Scientist: The target is a DUF3168 domain-containing protein from Rhizobium rosettiformans: MPSITPTLALSILDTITSKVDEGSAGDAVLRIYSAGTTPPTNVNDALTDQVLLIEFVLPNPAFNAATDADPTYVEAIAAAIANIPAAATGDAAFARVFNRDGEALWQSSVGETGGTEEVLLSSKSVTKDVETTVINANARYPKDA

The starting design is a 63-residue minibinder: SNRVEAQFNFDFSPLSAEGRSLLRDNGFDPFFEDEEVSEEEEEEGLEEIEPYLKAVIDRFLRQ

The predicted pose of the binder on its target:
């Protein structure tokens, strides 16, 4: 595998994160879902019995420009995301990010604080009407493969 | 005191199967999108195919 320049890594990450801002119908969102009977493994899989537990509204732009401040990756820090009360009670399993036209862009696993998943909650047992606060949000792309 | 805190770290690394699958599923794998757009847009659509080129580079970084 070729290594890439920091300039190319920055461009790749900015290209990915800027997709979130595409569209004109509404706001980009991050939605957290229950597993359902068969958890989807592909963002293109249709949802069936998964329950929407939390829907975060993402700013526009959702991410700041990528920066080269780490020897191993470039990073884009998300703009501040407002607190949101949970829409339903359930056990969180995965998340999807949607652009401003409601098109799904990627899917991430959900875990608890200290885990290895991309979305970490202090508790995966979500309770309706309980507020969730986003305390950190970022996207990364490696400089050295 | 029972408030839920969330942290998001979206790692788009092609070094993992999960990272590659995430990028591929979000249209950054040109092998899936080439079947619909590649032949018609090769000459004039370099800017329109830039996401494809970046996905190909990502794929090379994985290996």
């Amino acid at each position: 595998m070729p290594s890439i320049t920091p300039t190319l890594a920055l461009s790749i990450l900015d290209t990915i994160t800027s997709k979130v801002d595409e569209g004109s119908a509404g706001d980009a969102v991050l939605r957290i879902y229950s597993a359902g009977t068969t958890p989807p493994t592909n963002v293109n899989d249709a949802l069936t019995d998964q329950v929407l537990l939390i829907e975060f509204v993402l700013p526009n732009p959702a991410f700041n420009a990528a920066t080269d401040a780490d020897p191993t990756y470039v990073e884009a820090i998300a703009a501040a995301i407002a607190n949101i009360p949970a829409a339903a009670t359930g056990d969180a399993a995965f998340a999807r990010v949607f652009n401003r036209d409601g098109e799904a862009l990627w899917q991430s696993s959900v875990g608890e604080t200290g885990g290895t998943e991309e979305v970490l909650l202090s508790s995966k047992s979500v309770t309706k009407d309980v507020e969730t606060t986003v305390i950190n949000a970022n996207a990364r792309y490696p400089k050295d493969a | 005191s029972n408030r839920v805190e969330a942290q998001f770290n979206f790692d788009f690394s092609p070094l993992s199967a999960e990272g590659r699958s995430l990028l591929r599923d979000n249209g950054f794998d040109p092998f899936f999108e080439d079947e619909e757009v590649s032949e018609e847009e090769e000459e004039e659509g370099l800017e329109e195919i830039e996401p494809y080129l970046k996905a190909v580079i990502d794929r090379f970084l994985r290996q």

Where do they meet?

Colleague: The binder's first strand, V4 to D11, lies between two target segments, E118 to S122 and E131 to R140, making backbone hydrogen bonds with both. Its V4, A6, F8 and F10 face largely hydrophobic target side chains. All structures and outcomes here are computed predictions, with no binding measured.

Scientist: Is the interaction likely to be reinforced by the first candidate, A6E+L22F?

Colleague: No, likely undermined. Binder A6 sat against target V134 and binder L22 against target W106, but the candidate has no reliable placement. Burying a charge at position 6 is a plausible cause, though the bulkier F22 could contribute.

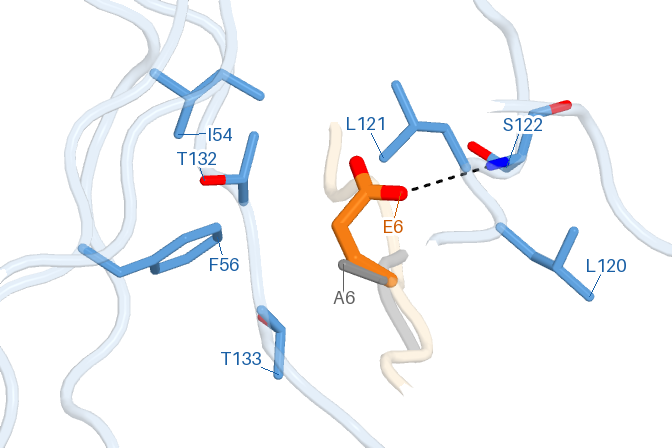
A6E near target F56, L121 and T132, with the old side chain gray, the new one orange and target residues blue. Here and below, any dashes link polar atoms that lie close in one sampled model; the text follows the consensus of the predictions, so the two can differ.

Scientist: Is V4K likely to strengthen binding?

Colleague: No, probably neutral. Lysine trades target L121 for V130, keeping T132 and the backbone bonds to E131 and T133. Near the strand's end, its charged tip can presumably reach water.

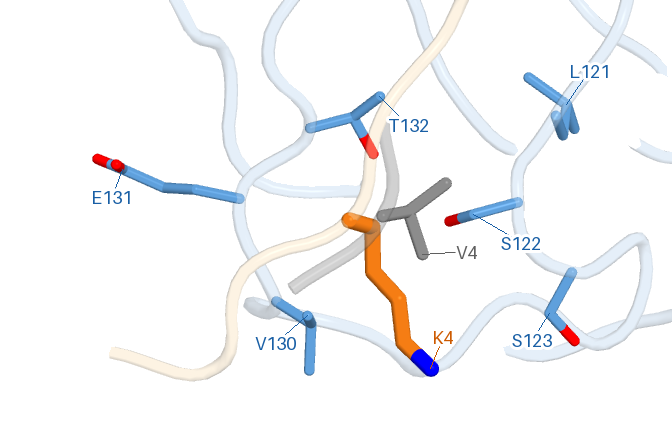
V4K with target L121, V130 and T132.

Scientist: Before I put Q7E on the order sheet, does it hurt binding?

Colleague: No, it's predicted to be essentially neutral. The binder settles a little differently, and position 7 loses target N136 while keeping I135 and its backbone bond to L120. That bond may matter more than the side chain.

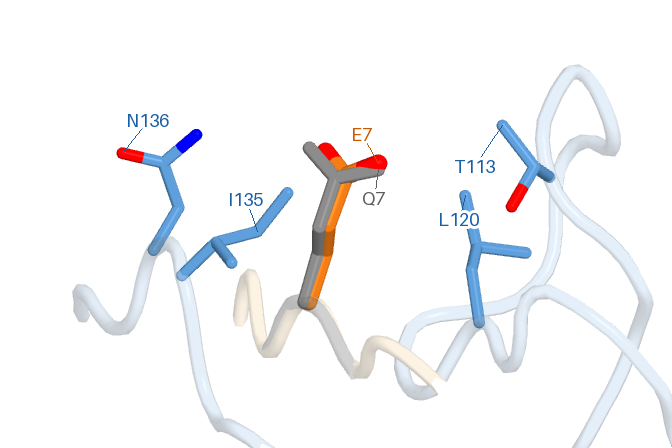
Q7E with target L120, I135 and N136.

Scientist: What would you expect from F8A?

Colleague: Stronger binding, probably. Binder F8 touched target L30, F56, I81, V119, V134 and A137. Alanine retains only A137, plus the backbone bonds to N136 and N138. But the binder repositions: its E5 reaches target T133, its A6 reaches F56, and its F10 exchanges E118 for V97. I infer that the ring kept the strand from seating well. F8A enters the working design.

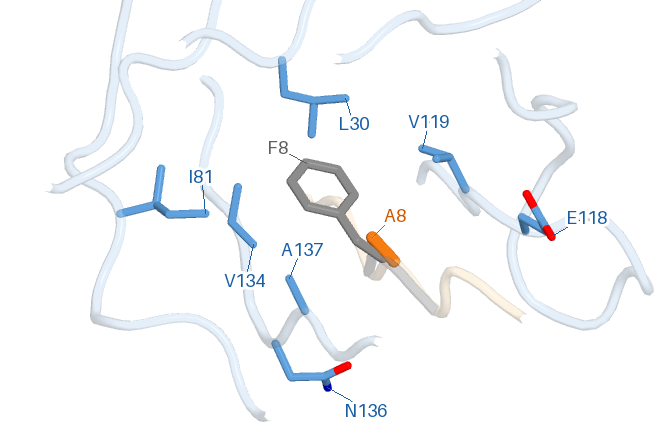
F8A with target L30, I81, V119, V134 and A137.

Scientist: Is the interaction likely to be reinforced by R62K?

Colleague: No, likely left as is. Binder R62 only grazed target V43 and N44, and lysine grazes N44 with the same charge. We keep arginine.

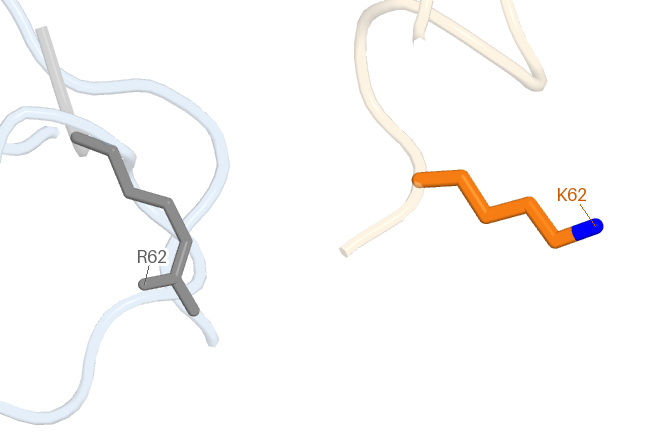
R62K, with the old binder overlaid on the new pose and no target residue near enough to draw.

Scientist: Is R3K+A6K likely to strengthen binding?

Colleague: No, it probably weakens it greatly. Binder R3 touched target T133, and binder A6 nestled against F56 and V134. The candidate finds no convincing position. Since R3K is conservative, I suspect the long, charged K6. Both charges tried at position 6 accompany a loss, although neither comes alone.

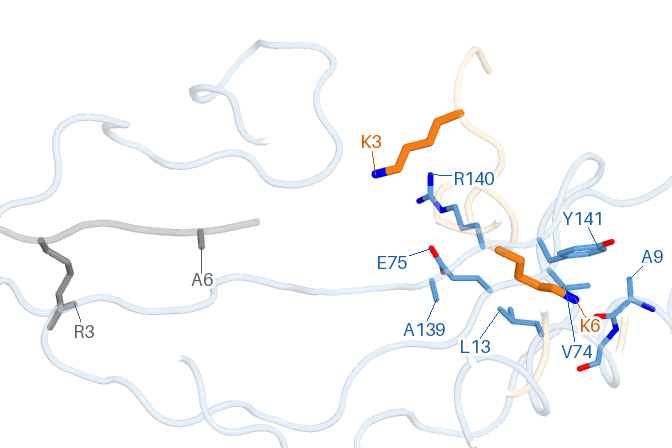
R3K+A6K overlaid on the earlier design's pose, with target L13, R140 and Y141 among the residues shown.

Scientist: Before I order V4I, does it hurt binding?

Colleague: No, the prediction is essentially neutral. Isoleucine keeps target L121 and the backbone bonds, and exchanges T132 for V126 and V130. The site seems to accept extra hydrophobic bulk without rewarding it, so valine stays.

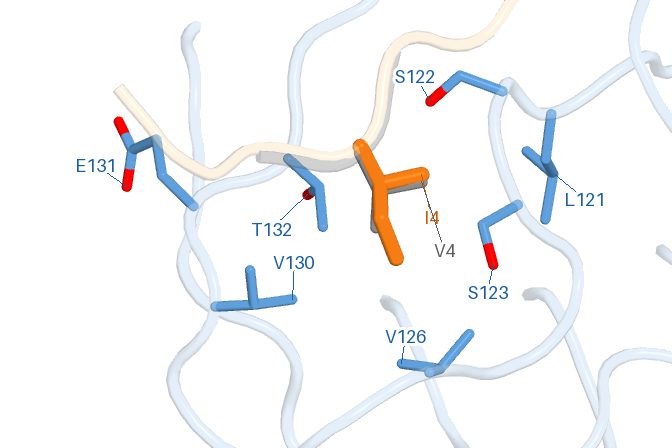
V4I with target L121, V126, V130 and T132.

Scientist: What would you expect from A8Y+S21W?

Colleague: Weaker binding, likely. Binder A8 fitted against target A137, while binder S21 had no consistent partner. With both enlarged, the binder's placement becomes uncertain. Tyrosine may restore the crowding I suspect with phenylalanine and add a hydroxyl that is hard to bury, but W21 could also be responsible.

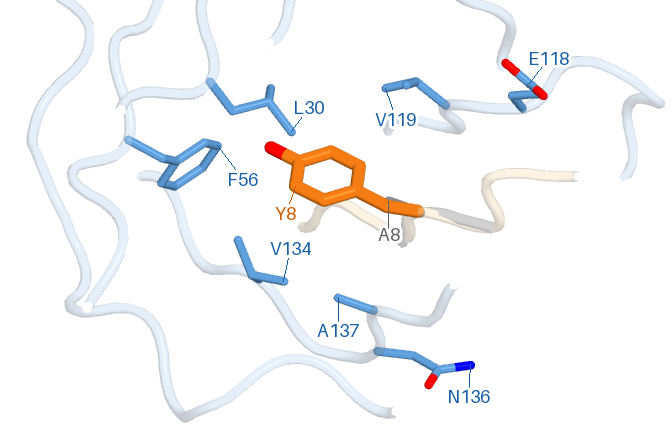
A8Y with target L30, F56, V119 and A137.

Scientist: Is the interaction likely to be reinforced by V4I+R20Y?

Colleague: No, likely left as is. Binder I4 again adds target V126 and V130. Binder R20 had no regular contact, whereas tyrosine meets target P2 and I4 and hydrogen-bonds to Y141. Elsewhere, binder N9 gains a bond to target N138, but binder D11 nears the like-charged target E118 and some strand contacts lapse. These may cancel out, and neither substitution is kept.

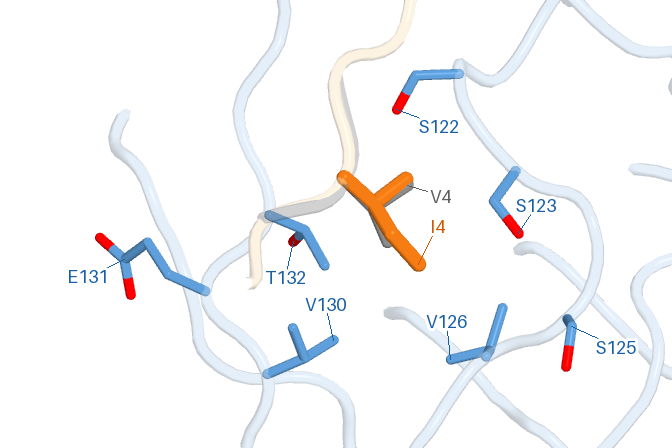
V4I with target V126, V130 and T132.

Scientist: Is I57V+Q63R likely to strengthen binding?

Colleague: No, probably neutral. Binder I57 only brushed target I12, T15 and I16, and the shorter valine loses that touch. Binder position 63 stays unengaged either way, so little seems to be at stake.

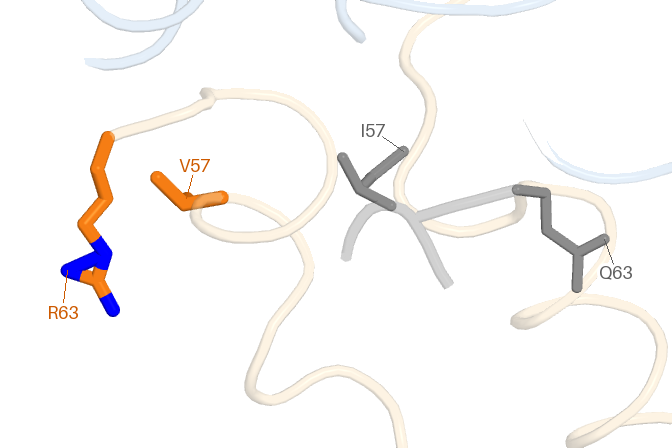
I57V+Q63R, with the old binder overlaid on the new pose and no target residue near enough to draw.

Scientist: Before R20Y+E42Q goes on the order sheet, does it hurt binding?

Colleague: No, it's predicted to help a great deal. Neither old residue engaged the target consistently. Now binder Y20 lies against target I4, L8 and A145 and hydrogen-bonds to Y141, while binder Q42 bonds to target T5 and touches T7. The binder's L15 backbone also gains a bond to target Y141.

Scientist: Which substitution matters more?

Colleague: R20Y was neutral alongside V4I, which points toward Q42 or the combination, but E42Q never appears alone. An amide can donate hydrogen bonds as well as accept them, and is easier to bury than a carboxylate, which may suit those threonines. Both join the working design.

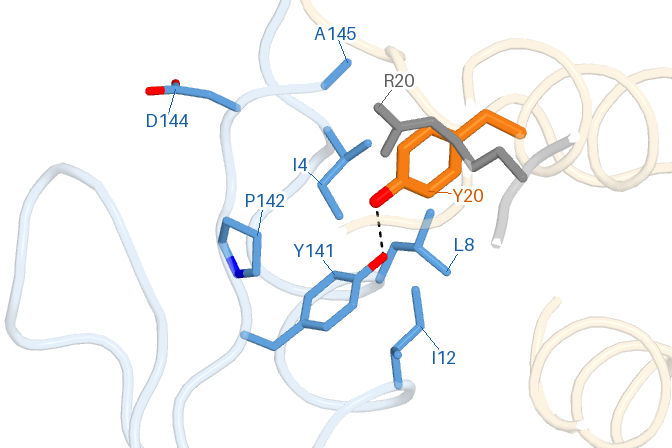
R20Y with target I4, L8, Y141 and A145.

Scientist: What would you expect from I57L+R62Y?

Colleague: Much weaker binding, likely. Binder L57 touches target I12 and T15, just as isoleucine did. In this working design, though, binder R62 rested on target W106, bonded to the Q107 backbone and formed a salt bridge with E118. Tyrosine gives those up to lie against target K19 and L105. Losing the positive charge is my leading explanation, though leucine's different shape could contribute.

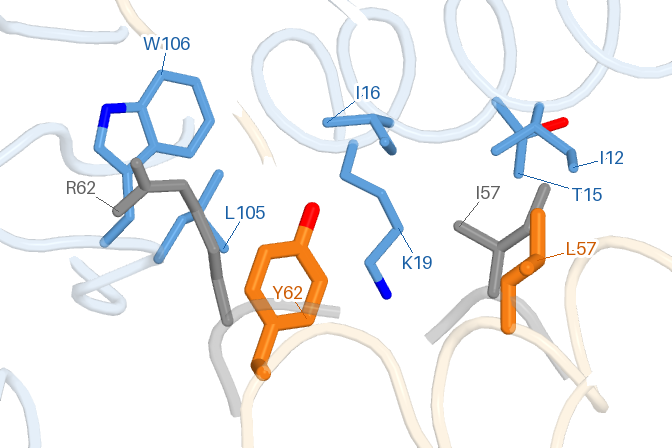
I57L+R62Y, with the old binder overlaid on the new pose, near target I12, T15, K19 and L105.

Scientist: Is the interaction likely to be reinforced by N2D+R3Q?

Colleague: No, likely left as is. Binder position 2 loosens its contact with target V130, and binder position 3 keeps E131 but loses T133. This tip precedes the paired strand and appears to contribute little.

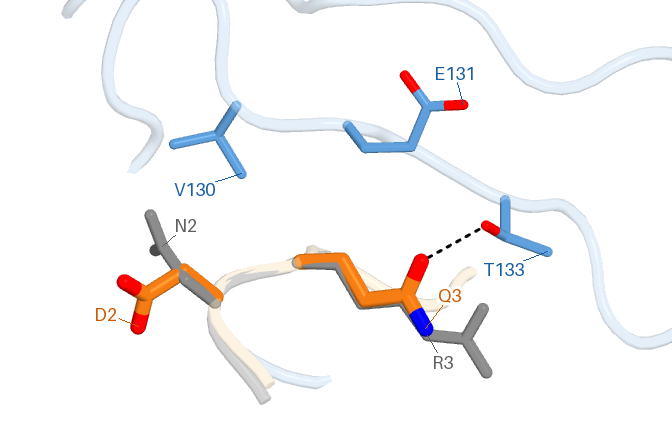
N2D+R3Q with target V130, E131 and T133.

Scientist: Is A17E+G19V likely to strengthen binding?

Colleague: Yes, likely. Both positions, in the binder's first helix, lacked a lasting partner. Now E17 touches target M1 and V19 meets target I12, while contacts of binder N9, F12 and P14 reshuffle. Valine offers hydrophobic surface that glycine lacks, and replacing glycine may steady the helix, but I can't divide the credit. Both are carried forward.

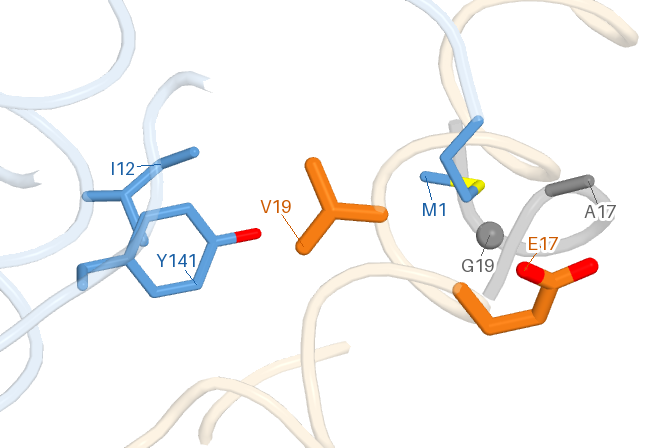
A17E+G19V with target M1, I12 and Y141.

Scientist: Before I order E5Q+L23I, does it hurt binding?

Colleague: Yes, predicted binding suffers. Binder Q5 keeps the bonds to target S122 and the contact with I135 but loses T133. Binder L23 sat against target L8, which isoleucine hardly reaches. Branching nearer the backbone may spoil that fit, though either substitution could be the cause.

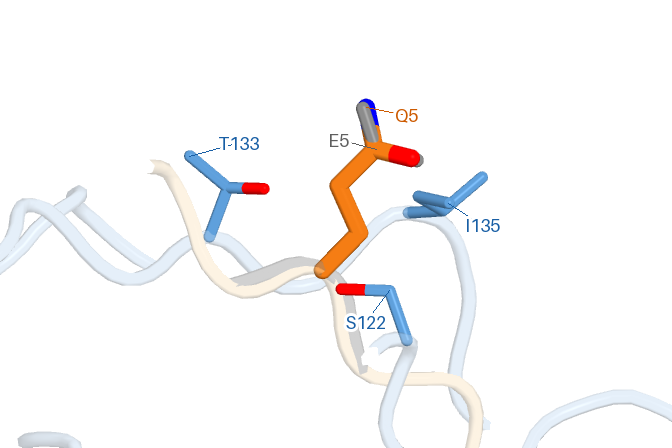
E5Q with target S122, T133 and I135.

Scientist: What would you expect from V4I on the current working design?

Colleague: Roughly unchanged binding. Isoleucine again exchanges target T132 for V126 and V130 and preserves the backbone pairing. The helix substitutions don't seem to make this position any more selective.

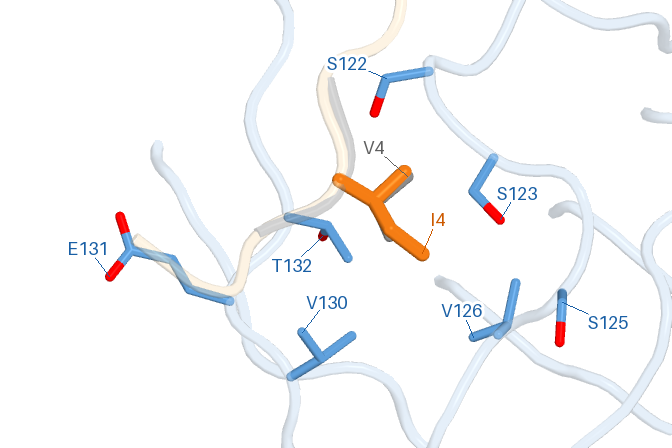
V4I with target S122, V126, V130 and T132.

Scientist: Is the interaction likely to be reinforced by E18Q+K54E?

Colleague: No, likely left as is. Binder position 18 stays clear of the target. Binder K54 skimmed target T15, and glutamate instead forms a salt bridge with K19, while binder S16 loses target Y141. An exposed salt bridge often gains little, because water already satisfies both charges. Neither substitution is kept.

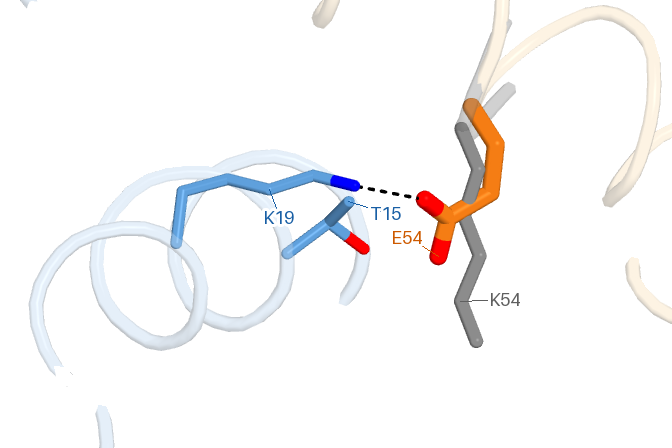
K54E with target T15 and K19.

Scientist: Which design comes out best overall?

Colleague: The one carrying F8A+A17E+G19V+R20Y+E42Q, predicted to bind far better than the start, with a confidently modelled interface: SNRVEAQANFDFSPLSEEVYSLLRDNGFDPFFEDEEVSEEEQEEGLEEIEPYLKAVIDRFLRQ

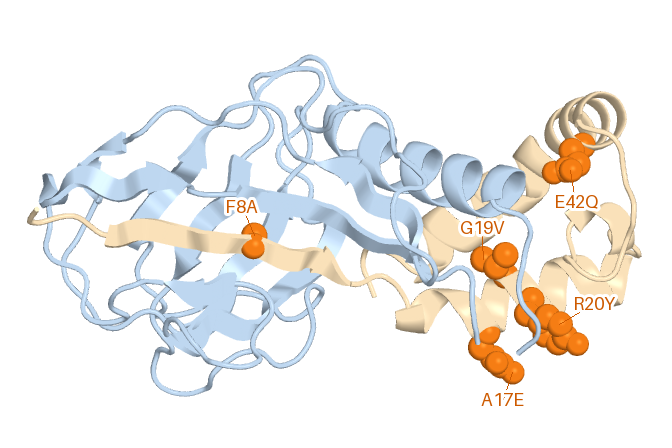
The final complex, with the target pale blue, the binder pale orange and side chains that differ from the start as orange spheres.

Scientist: So what does this target want from a binder?

Colleague: The predictions favor a strand at binder positions 4 to 11, hydrogen-bonded to target backbone on both sides. They favor alanine at 8, and keeping alanine at 6, against target F56 and V134. The final design's large hydrophobic side chains come further along, with F10 and F12 both meeting target W106 and A139. Binder position 4 accepts valine, isoleucine or lysine, and position 7 glutamine or glutamate.

They also favor covering the target's N-terminal region. Hydrophobic V19 and L23 on the binder meet target I12 and L8, aromatic Y20 ends up against M1 and P2, and the Q42 amide bonds to T5 and T7. Binder E17 touches target M1, and binder R62 supplies a positive charge, finally paired with target E103.

They disfavor an aromatic ring at binder position 8. Charges at 6, tyrosine at 62 and E5Q+L23I also look worth avoiding, though that evidence comes only from paired substitutions.